# Fitting a nanobody to an acidic face of NifZ

This site on NifZ, a nitrogen fixation protein from Gammaproteobacteria, mixes acidic loops and exposed backbone with nonpolar side chains. A binder must cover the greasy parts while replacing the hydrogen bonds that buried polar groups would otherwise make with water. All structures and binding effects here are computed, not measured in a laboratory.

Target sequence: MNLEDLQPGDVVFAASHIYNDGGIPKVPEDKLLAEPGTRGVIVETGHLEEAPDRKVYLVRFEDTELNLGPPTGCWPEELKTAN

Starting nanobody: QVQLVESGGGLVQAGGSLRLSCAASGLTSDYRAMAWFRRAPGKEREFVAAIMGSGGRTYYADSVKGRFTISRDHAKNTVSLQMNSLRPEDTAVYYCAASRYGFRTLYFRKLVSFYWGQGTRVTVSA

This is the structural model for those sequences.
């Protein structure tokens, strides 16, 4: 499975450390949101308006207690599928 | 009202280096994310590098990792791309991009749209 096949509800994993850039409300800037291997759920997929081949993903990552965190925008390079 | 102007492009031999610069003008707000994209002849625009948050965390496409370094000057709202060990495959028009609200809020696409510069041409000869 590749990232371009992902749809809302699908499972995805962080491929790198993912930090809040300050854009997620009520979350401290630079807070670690996911580390490599953290499981998440696709909330939405999209693309950049001016670079439509550039896919973007909205993901909620599990915290250490397996609760889903806030919706987080992710670059394709920050995500990987199972295996 | 927001204007991004790239500079520093040119012709360089393979193995050489260039430093691209991008100045953002308009509102005085700090941008949460700034990025570089590029478009090679006959190809679509592709991601190169991004710098996000006040901590300046960086992200790179695999094709440039280890060779390119993105940096920013918050006081001047500028972003730079240091390009080392250049290859002919790096030949492209390089575009600066900025997002006021950052990348993590892509759920609200209208708030996260990037502002784009006009581009600066980089040609790497064999």
């Amino acid at each position: 499975m590749n990232l371009e096949d992902l749809q809302p509800g699908d499972v995805v994993f962080a491929a790198s450390h993912i930090y809040n850039d300050g854009g997620i409300p009520k979350v401290p800037e630079d807070k670690l949101l996911a580390e490599p291997g953290t499981r998440g759920v696709i909330v939405e997929t999209g693309h950049l308006e001016e670079a439509p081949d550039r896919k973007v993903y909205l993901v909620r990552f599990e915290d250490t207690e397996l609760n889903l965190g806030p919706p987080t925008g992710c670059w394709p390079e920050e995500l990987k599928t199972a295996n | 009202q927001v204007q991004l102007v790239e500079s520093g492009g040119g012709l360089v031999q393979a193995g050489g280096s260039l430093r691209l610069s991008c100045a953002a003008s308009g509102l005085t707000s700090d941008y949460r994310a700034m990025a570089w994209f590029r478009r090679a002849p006959g190809k679509e625009r592709e991601f190169v590098a991004a710098i996000m948050g006040s901590g300046g965390r960086t992200y790179y496409a695999d094709s440039v990792k280890g060779r390119f370094t993105i940096s920013r000057d918050h006081a001047k709202n500028t972003v730079s791309l240091q390009m080392n060990s250049l290859r002919p495959e790096d030949t492209a028009v390089y575009y600066c991009a900025a997002s006021r609200y950052g990348f993590r809020t892509l759920y609200f696409r209208k708030l996260v749209s990037f502002y784009w510069g006009q581009g600066t041409r980089v040609t790497v000869s064999a």

Numbering runs sequentially along each chain, not by an antibody scheme. Each mutant is compared with the working design, the best-ranked variant up to that point.

## CDR3 and the surface around target Asp21 and Gly73

Is binding to the target preserved in the p.Arg104Asn mutant? No, it is predicted to be reduced. Binder Arg104 forms a salt bridge with target Glu78 and hydrogen-bonds to the backbone of target Tyr19 and Gly73. Asparagine still bonds to target Asp21 and Gly73, but the Glu78 and Tyr19 links disappear and the pose shifts. Arginine's reach and charge probably both matter, and it stays.

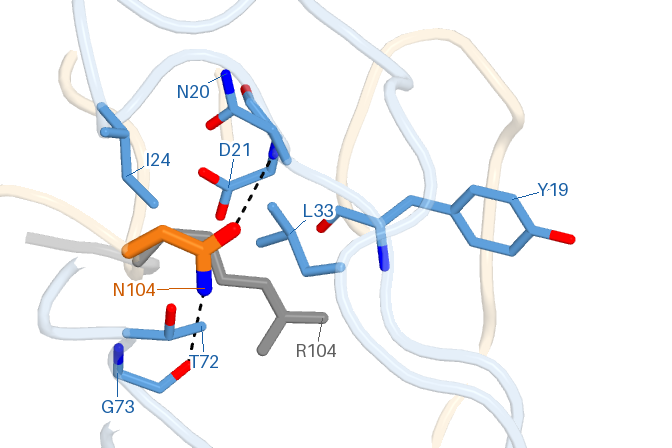
The p.Arg104Asn substitution, with the old side chain gray, the new one orange, and target residues including Tyr19, Asp21 and Gly73 blue. Dashes in these pictures mark polar contacts in a single prediction; some don't hold up in repeat predictions, and the text doesn't count them.

What happens to affinity when p.Tyr107Ile is introduced into the binder? Predicted affinity holds steady. The tyrosine rests against target Leu58, whereas isoleucine finds no lasting partner, suggesting that this contact contributes little. The working design is unchanged.

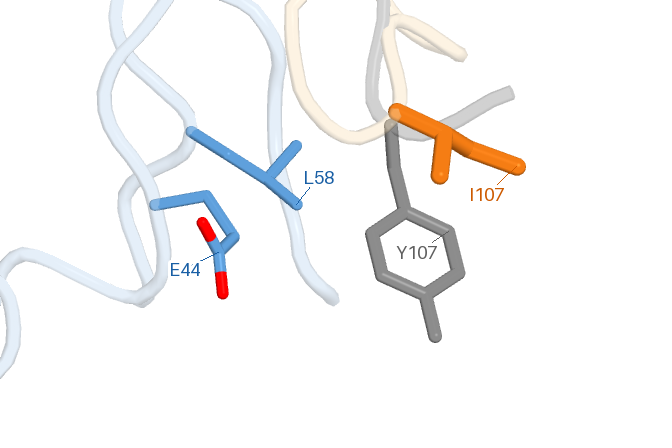
The p.Tyr107Ile substitution with target Glu44 and Leu58.

What happens to binding if we go with p.Thr105Leu? It is roughly unchanged in the model. The side chain trades target Gly23 for Pro25, while binder Phe108 replaces Tyr107 against target Leu58. These look like even exchanges, and threonine is retained.

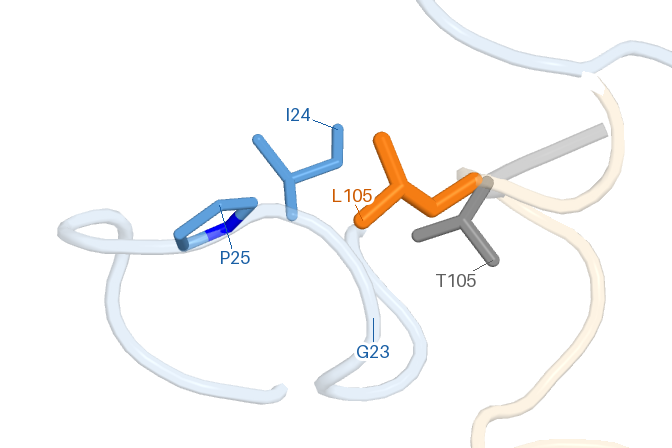
The p.Thr105Leu substitution with target Gly23, Ile24 and Pro25.

Is the mutant carrying p.Phe103Ile and p.Arg104Tyr a better binder than the working design? No, it is predicted to be far poorer. Binder Phe103 normally lies against target Val56, Gly73, Cys74 and Trp75, beside the polar network of binder Arg104. The mutant cannot be placed reliably, so its contacts are unknown and neither substitution can be blamed alone. Both are dropped.

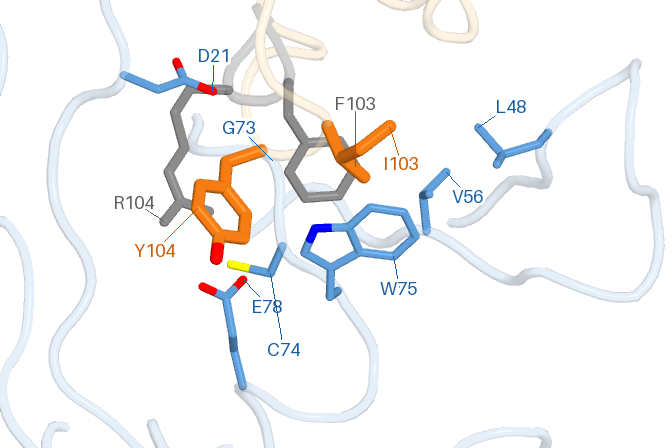
The p.Phe103Ile and p.Arg104Tyr substitutions with target residues including Asp21, Val56, Trp75 and Glu78.

Does the p.Phe103Tyr mutant preserve binding? No, computed binding is reduced. Tyrosine keeps the backbone hydrogen bond to target Asp21 and the contact with Trp75, but loses target Val56, Gly73 and Cys74. The added hydroxyl may be poorly accommodated on this largely nonpolar patch, so phenylalanine remains.

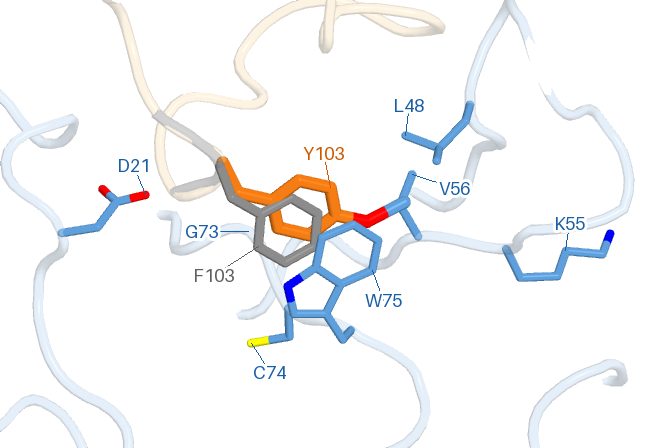
The p.Phe103Tyr substitution with target residues including Val56, Gly73, Cys74 and Trp75.

How does affinity respond when p.Leu106Pro is introduced? Predicted affinity rises, and proline joins the working design. Leucine contacts target Val56 and Gly73, whereas proline sits against Ile24 and Pro71. The backbone of binder Arg104 switches its hydrogen bond from target Gly73 to Thr72, and binder Phe108 gains target Glu44 and Thr45. Proline restricts backbone rotation and may favor a loop shape that fits better.

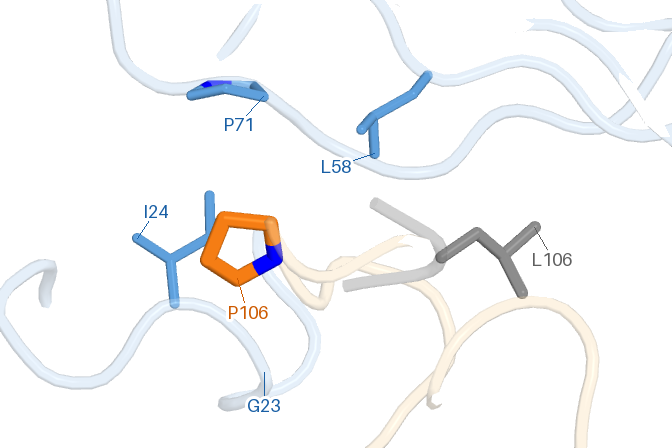
The p.Leu106Pro substitution, with the old binder laid onto the new pose, beside target Gly23, Ile24, Leu58 and Pro71.

What happens to binding with p.Thr105Met? It gets much weaker in the model, so threonine stays. Threonine only grazes the target, while methionine settles against target Gly23, and neighboring binder Arg104 loses its backbone hydrogen bonds to target Asp21 and Thr72. Since leucine is tolerated in the earlier loop, size alone is an unlikely explanation; the loop containing Pro106 may be less forgiving.

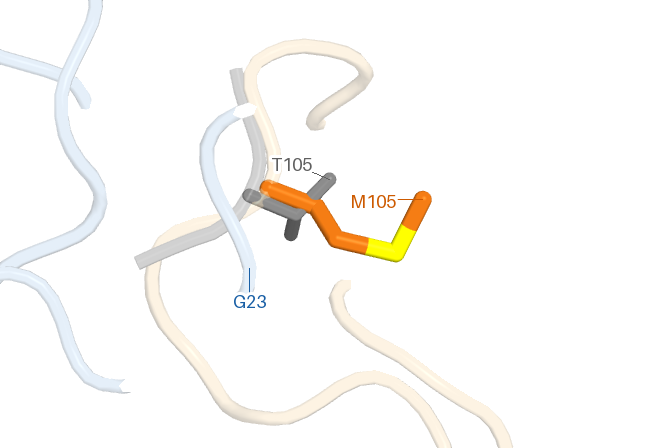
The p.Thr105Met substitution with target Gly23.

## CDR2 and the C-terminal side of CDR3

Does the mutant with p.Arg57Phe and p.Val112Thr bind better than the working design? Yes, it is predicted to be the better binder, and both substitutions are carried forward. In CDR2, phenylalanine keeps arginine's contact with target Tyr19 but gives up the salt bridge to Asp30. In CDR3, threonine keeps valine's contact with target His47 and its backbone hydrogen bond to Glu49, while packing less against Glu49. These contacts do not explain the gain, and neither substitution can be credited alone.

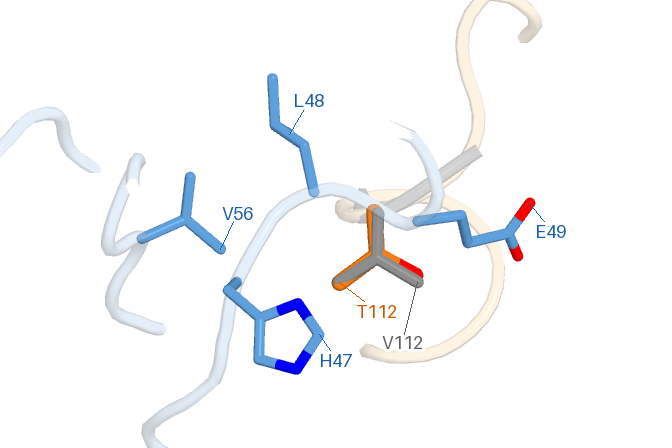
The p.Val112Thr substitution with target His47, Leu48, Glu49 and Val56.

Is binding preserved in the p.Thr112Ile mutant? No, it is expected to be reduced. Isoleucine retains threonine's contacts and adds packing against target Leu48 and Glu49. More contact need not mean a better fit: a smaller or more polar residue may suit this spot beside the target backbone. Threonine is kept.

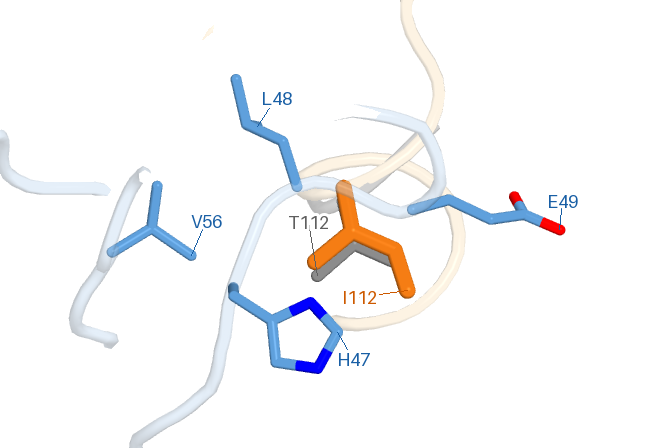
The p.Thr112Ile substitution with target His47, Leu48, Glu49 and Val56.

What happens to affinity when p.Gly53His and p.Leu111His enter together? Computed affinity falls sharply, and neither is kept. Binder Gly53, in CDR2, only brushes target Asp30, while binder Leu111 covers target Val56, Leu58 and Gly73. Neither histidine makes a stable contact, and the pose moves. Lost nonpolar packing, crowding in CDR2, or both could be responsible.

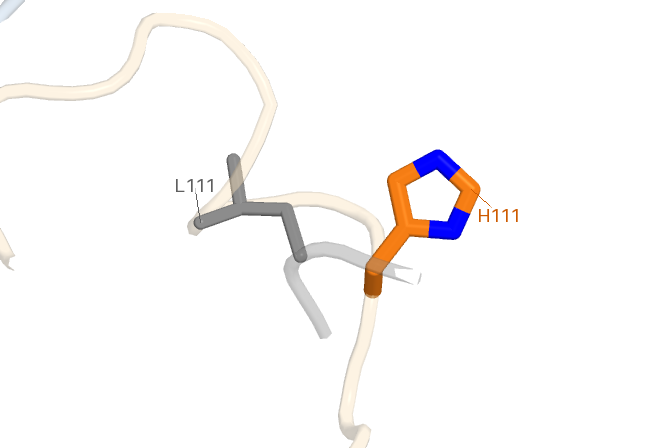
The p.Leu111His substitution, with the old binder laid onto the new pose and no target residue close enough to draw.

## Tyrosines at the rim

What happens to binding if we choose p.Tyr101Asn? It is predicted to get much weaker. This CDR3 tyrosine scarcely reaches target Gly23, and asparagine is similarly marginal near Gly22 and Gly23, so direct contacts do not account for the loss. The ring may support the binder's own loop, and it is retained.

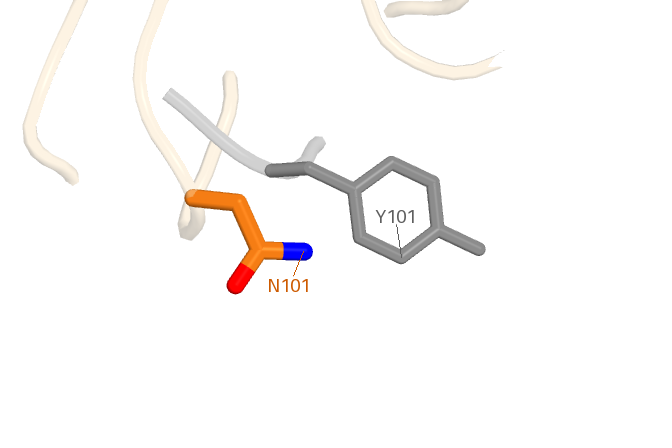
The p.Tyr101Asn substitution, with no target residue near enough to show.

Is the p.Tyr31Phe version a better binder than the working design? No, it is a poorer one in the model. Tyr31, in CDR1, leans on target Glu29, whereas phenylalanine has no persistent contact. The hydroxyl plausibly suits this polar edge, and tyrosine stays.

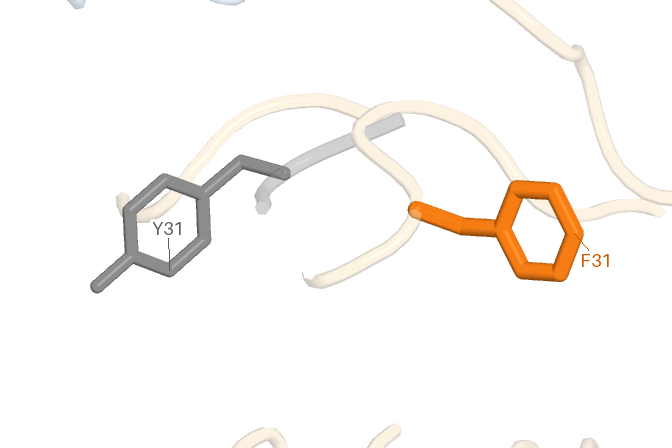
The p.Tyr31Phe substitution, with the old binder overlaid on the new pose and no target residue within drawing range.

## The CDR3 and CDR2 contact surfaces

Does binding hold up in the p.Thr112Phe mutant? No, predicted binding is greatly reduced. Phenylalanine touches target His47 and Leu48 but loses threonine's backbone hydrogen bond with Glu49, and binder Leu111 leaves target Leu58. Together with the isoleucine result, this suggests that increasing bulk here is increasingly costly. Threonine remains.

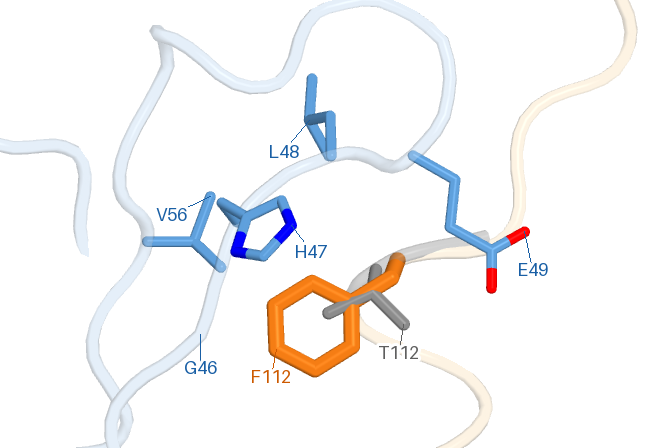
The p.Thr112Phe substitution with target residues including His47, Leu48 and Glu49.

What happens to affinity when p.Ser54Gly and p.Tyr59Asn are introduced into CDR2? Modelled affinity holds steady. Serine's hydrogen bond to target Asp30 gives way to glycine backbone bonds with Glu29 and Asp30. Asparagine keeps tyrosine's contact with target Trp75 and bonds to Glu77 instead of Glu78. The new bonds may compensate for the old, although opposing effects could also cancel. The pair is not adopted.

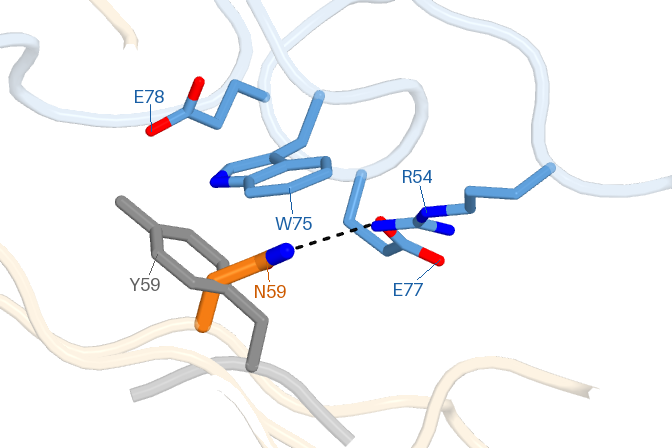
The p.Tyr59Asn substitution with target Arg54, Trp75, Glu77 and Glu78.

How does binding fare if we go with p.Gly102Ser and p.Phe103Leu? It is computed to be far weaker, and both are set aside. Serine adds hydrogen bonds to target Asp21 and Gly23, which glycine only skims, but leucine loses phenylalanine's contact with target Val56. Binder Arg104 also loses its backbone bond to target Thr72. The loop may need glycine's flexibility, the aromatic ring, or both.

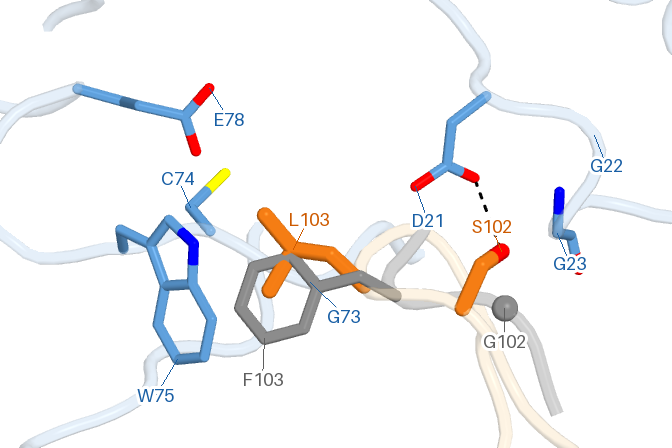
The p.Gly102Ser and p.Phe103Leu substitutions with target residues including Asp21, Gly23, Cys74 and Trp75.

Does the p.Phe57Ser mutant bind better than the working design? Yes, it is predicted to, and serine is carried forward. Phenylalanine lies against target Tyr19, while serine makes only a glancing contact with target His17. No new bond explains the improvement; a small polar residue may simply be easier to accommodate at this edge.

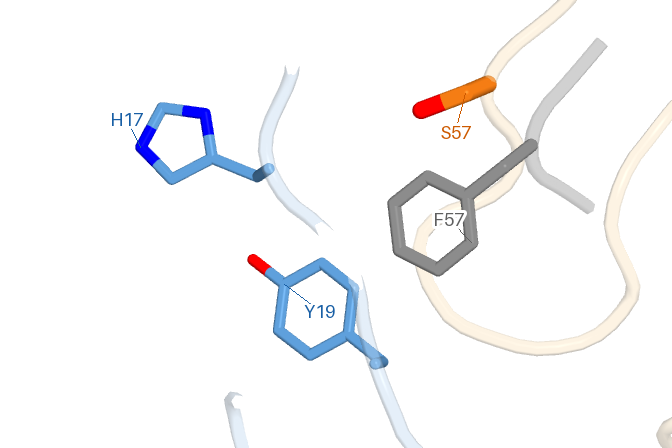
The p.Phe57Ser substitution with target His17 and Tyr19.

Is binding preserved with p.Leu111His alone? No, it is reduced in the model, so leucine stays. Histidine touches the same target residues, Val56, Leu58 and Gly73, but a polar ring is probably a poorer partner for this nonpolar surface. Binder Arg104 also loses its backbone hydrogen bond to target Thr72.

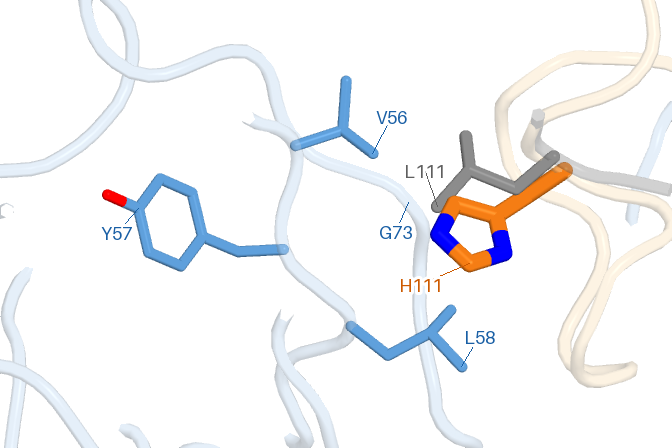
The p.Leu111His substitution with target Val56, Tyr57, Leu58 and Gly73.

What happens to affinity when p.Phe103Tyr is introduced into the present working design? Predicted affinity falls, and phenylalanine is kept. Tyrosine now holds on to target Asp21, Gly73, Cys74 and Trp75, yet again loses Val56. Every replacement at this position with a reliable pose lacks that contact, which suggests that it matters.

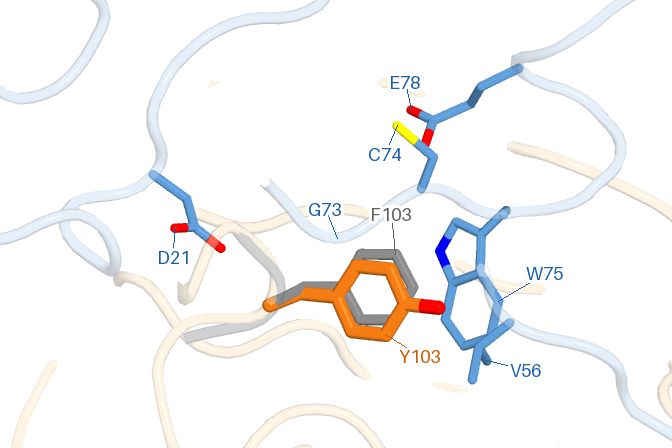
The p.Phe103Tyr substitution with target residues including Asp21, Val56, Cys74 and Trp75.

## The whole interface

The best design in the series differs from the start by p.Arg57Ser, p.Leu106Pro and p.Val112Thr. It is predicted to bind far better than the starting nanobody, through a confidently modelled interface.

Its sequence: QVQLVESGGGLVQAGGSLRLSCAASGLTSDYRAMAWFRRAPGKEREFVAAIMGSGGSTYYADSVKGRFTISRDHAKNTVSLQMNSLRPEDTAVYYCAASRYGFRTPYFRKLTSFYWGQGTRVTVSA

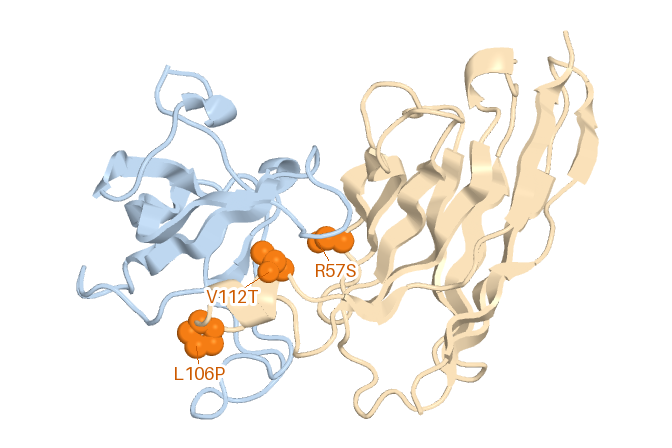
The whole final complex, with the target pale blue, the binder pale orange, and side chains that differ from the start as orange spheres.

The predictions favor an interface carried by CDR3. Binder position 104 suits a long, positive arginine that reaches both target Glu78 and the target backbone. Binder Phe103 and Leu111 supply nonpolar cover around target Val56, with the former extending to Trp75 and the latter to Leu58. Proline is preferred to leucine at binder position 106, and compact threonine to larger hydrophobic residues at 112. At the binder's rim, the predictions favor serine over phenylalanine at 57 and keeping tyrosine at 31 and 101, while position 107 and the pair 54 and 59 tolerate the substitutions tried.

They disfavor added polarity at binder positions 103 and 111, a short neutral residue at 104, methionine at 105 beside Pro106, and bulk at 112. On this target, extra contacts alone do not ensure better predicted binding; side chains also need to match the local polarity and the shape of the loop.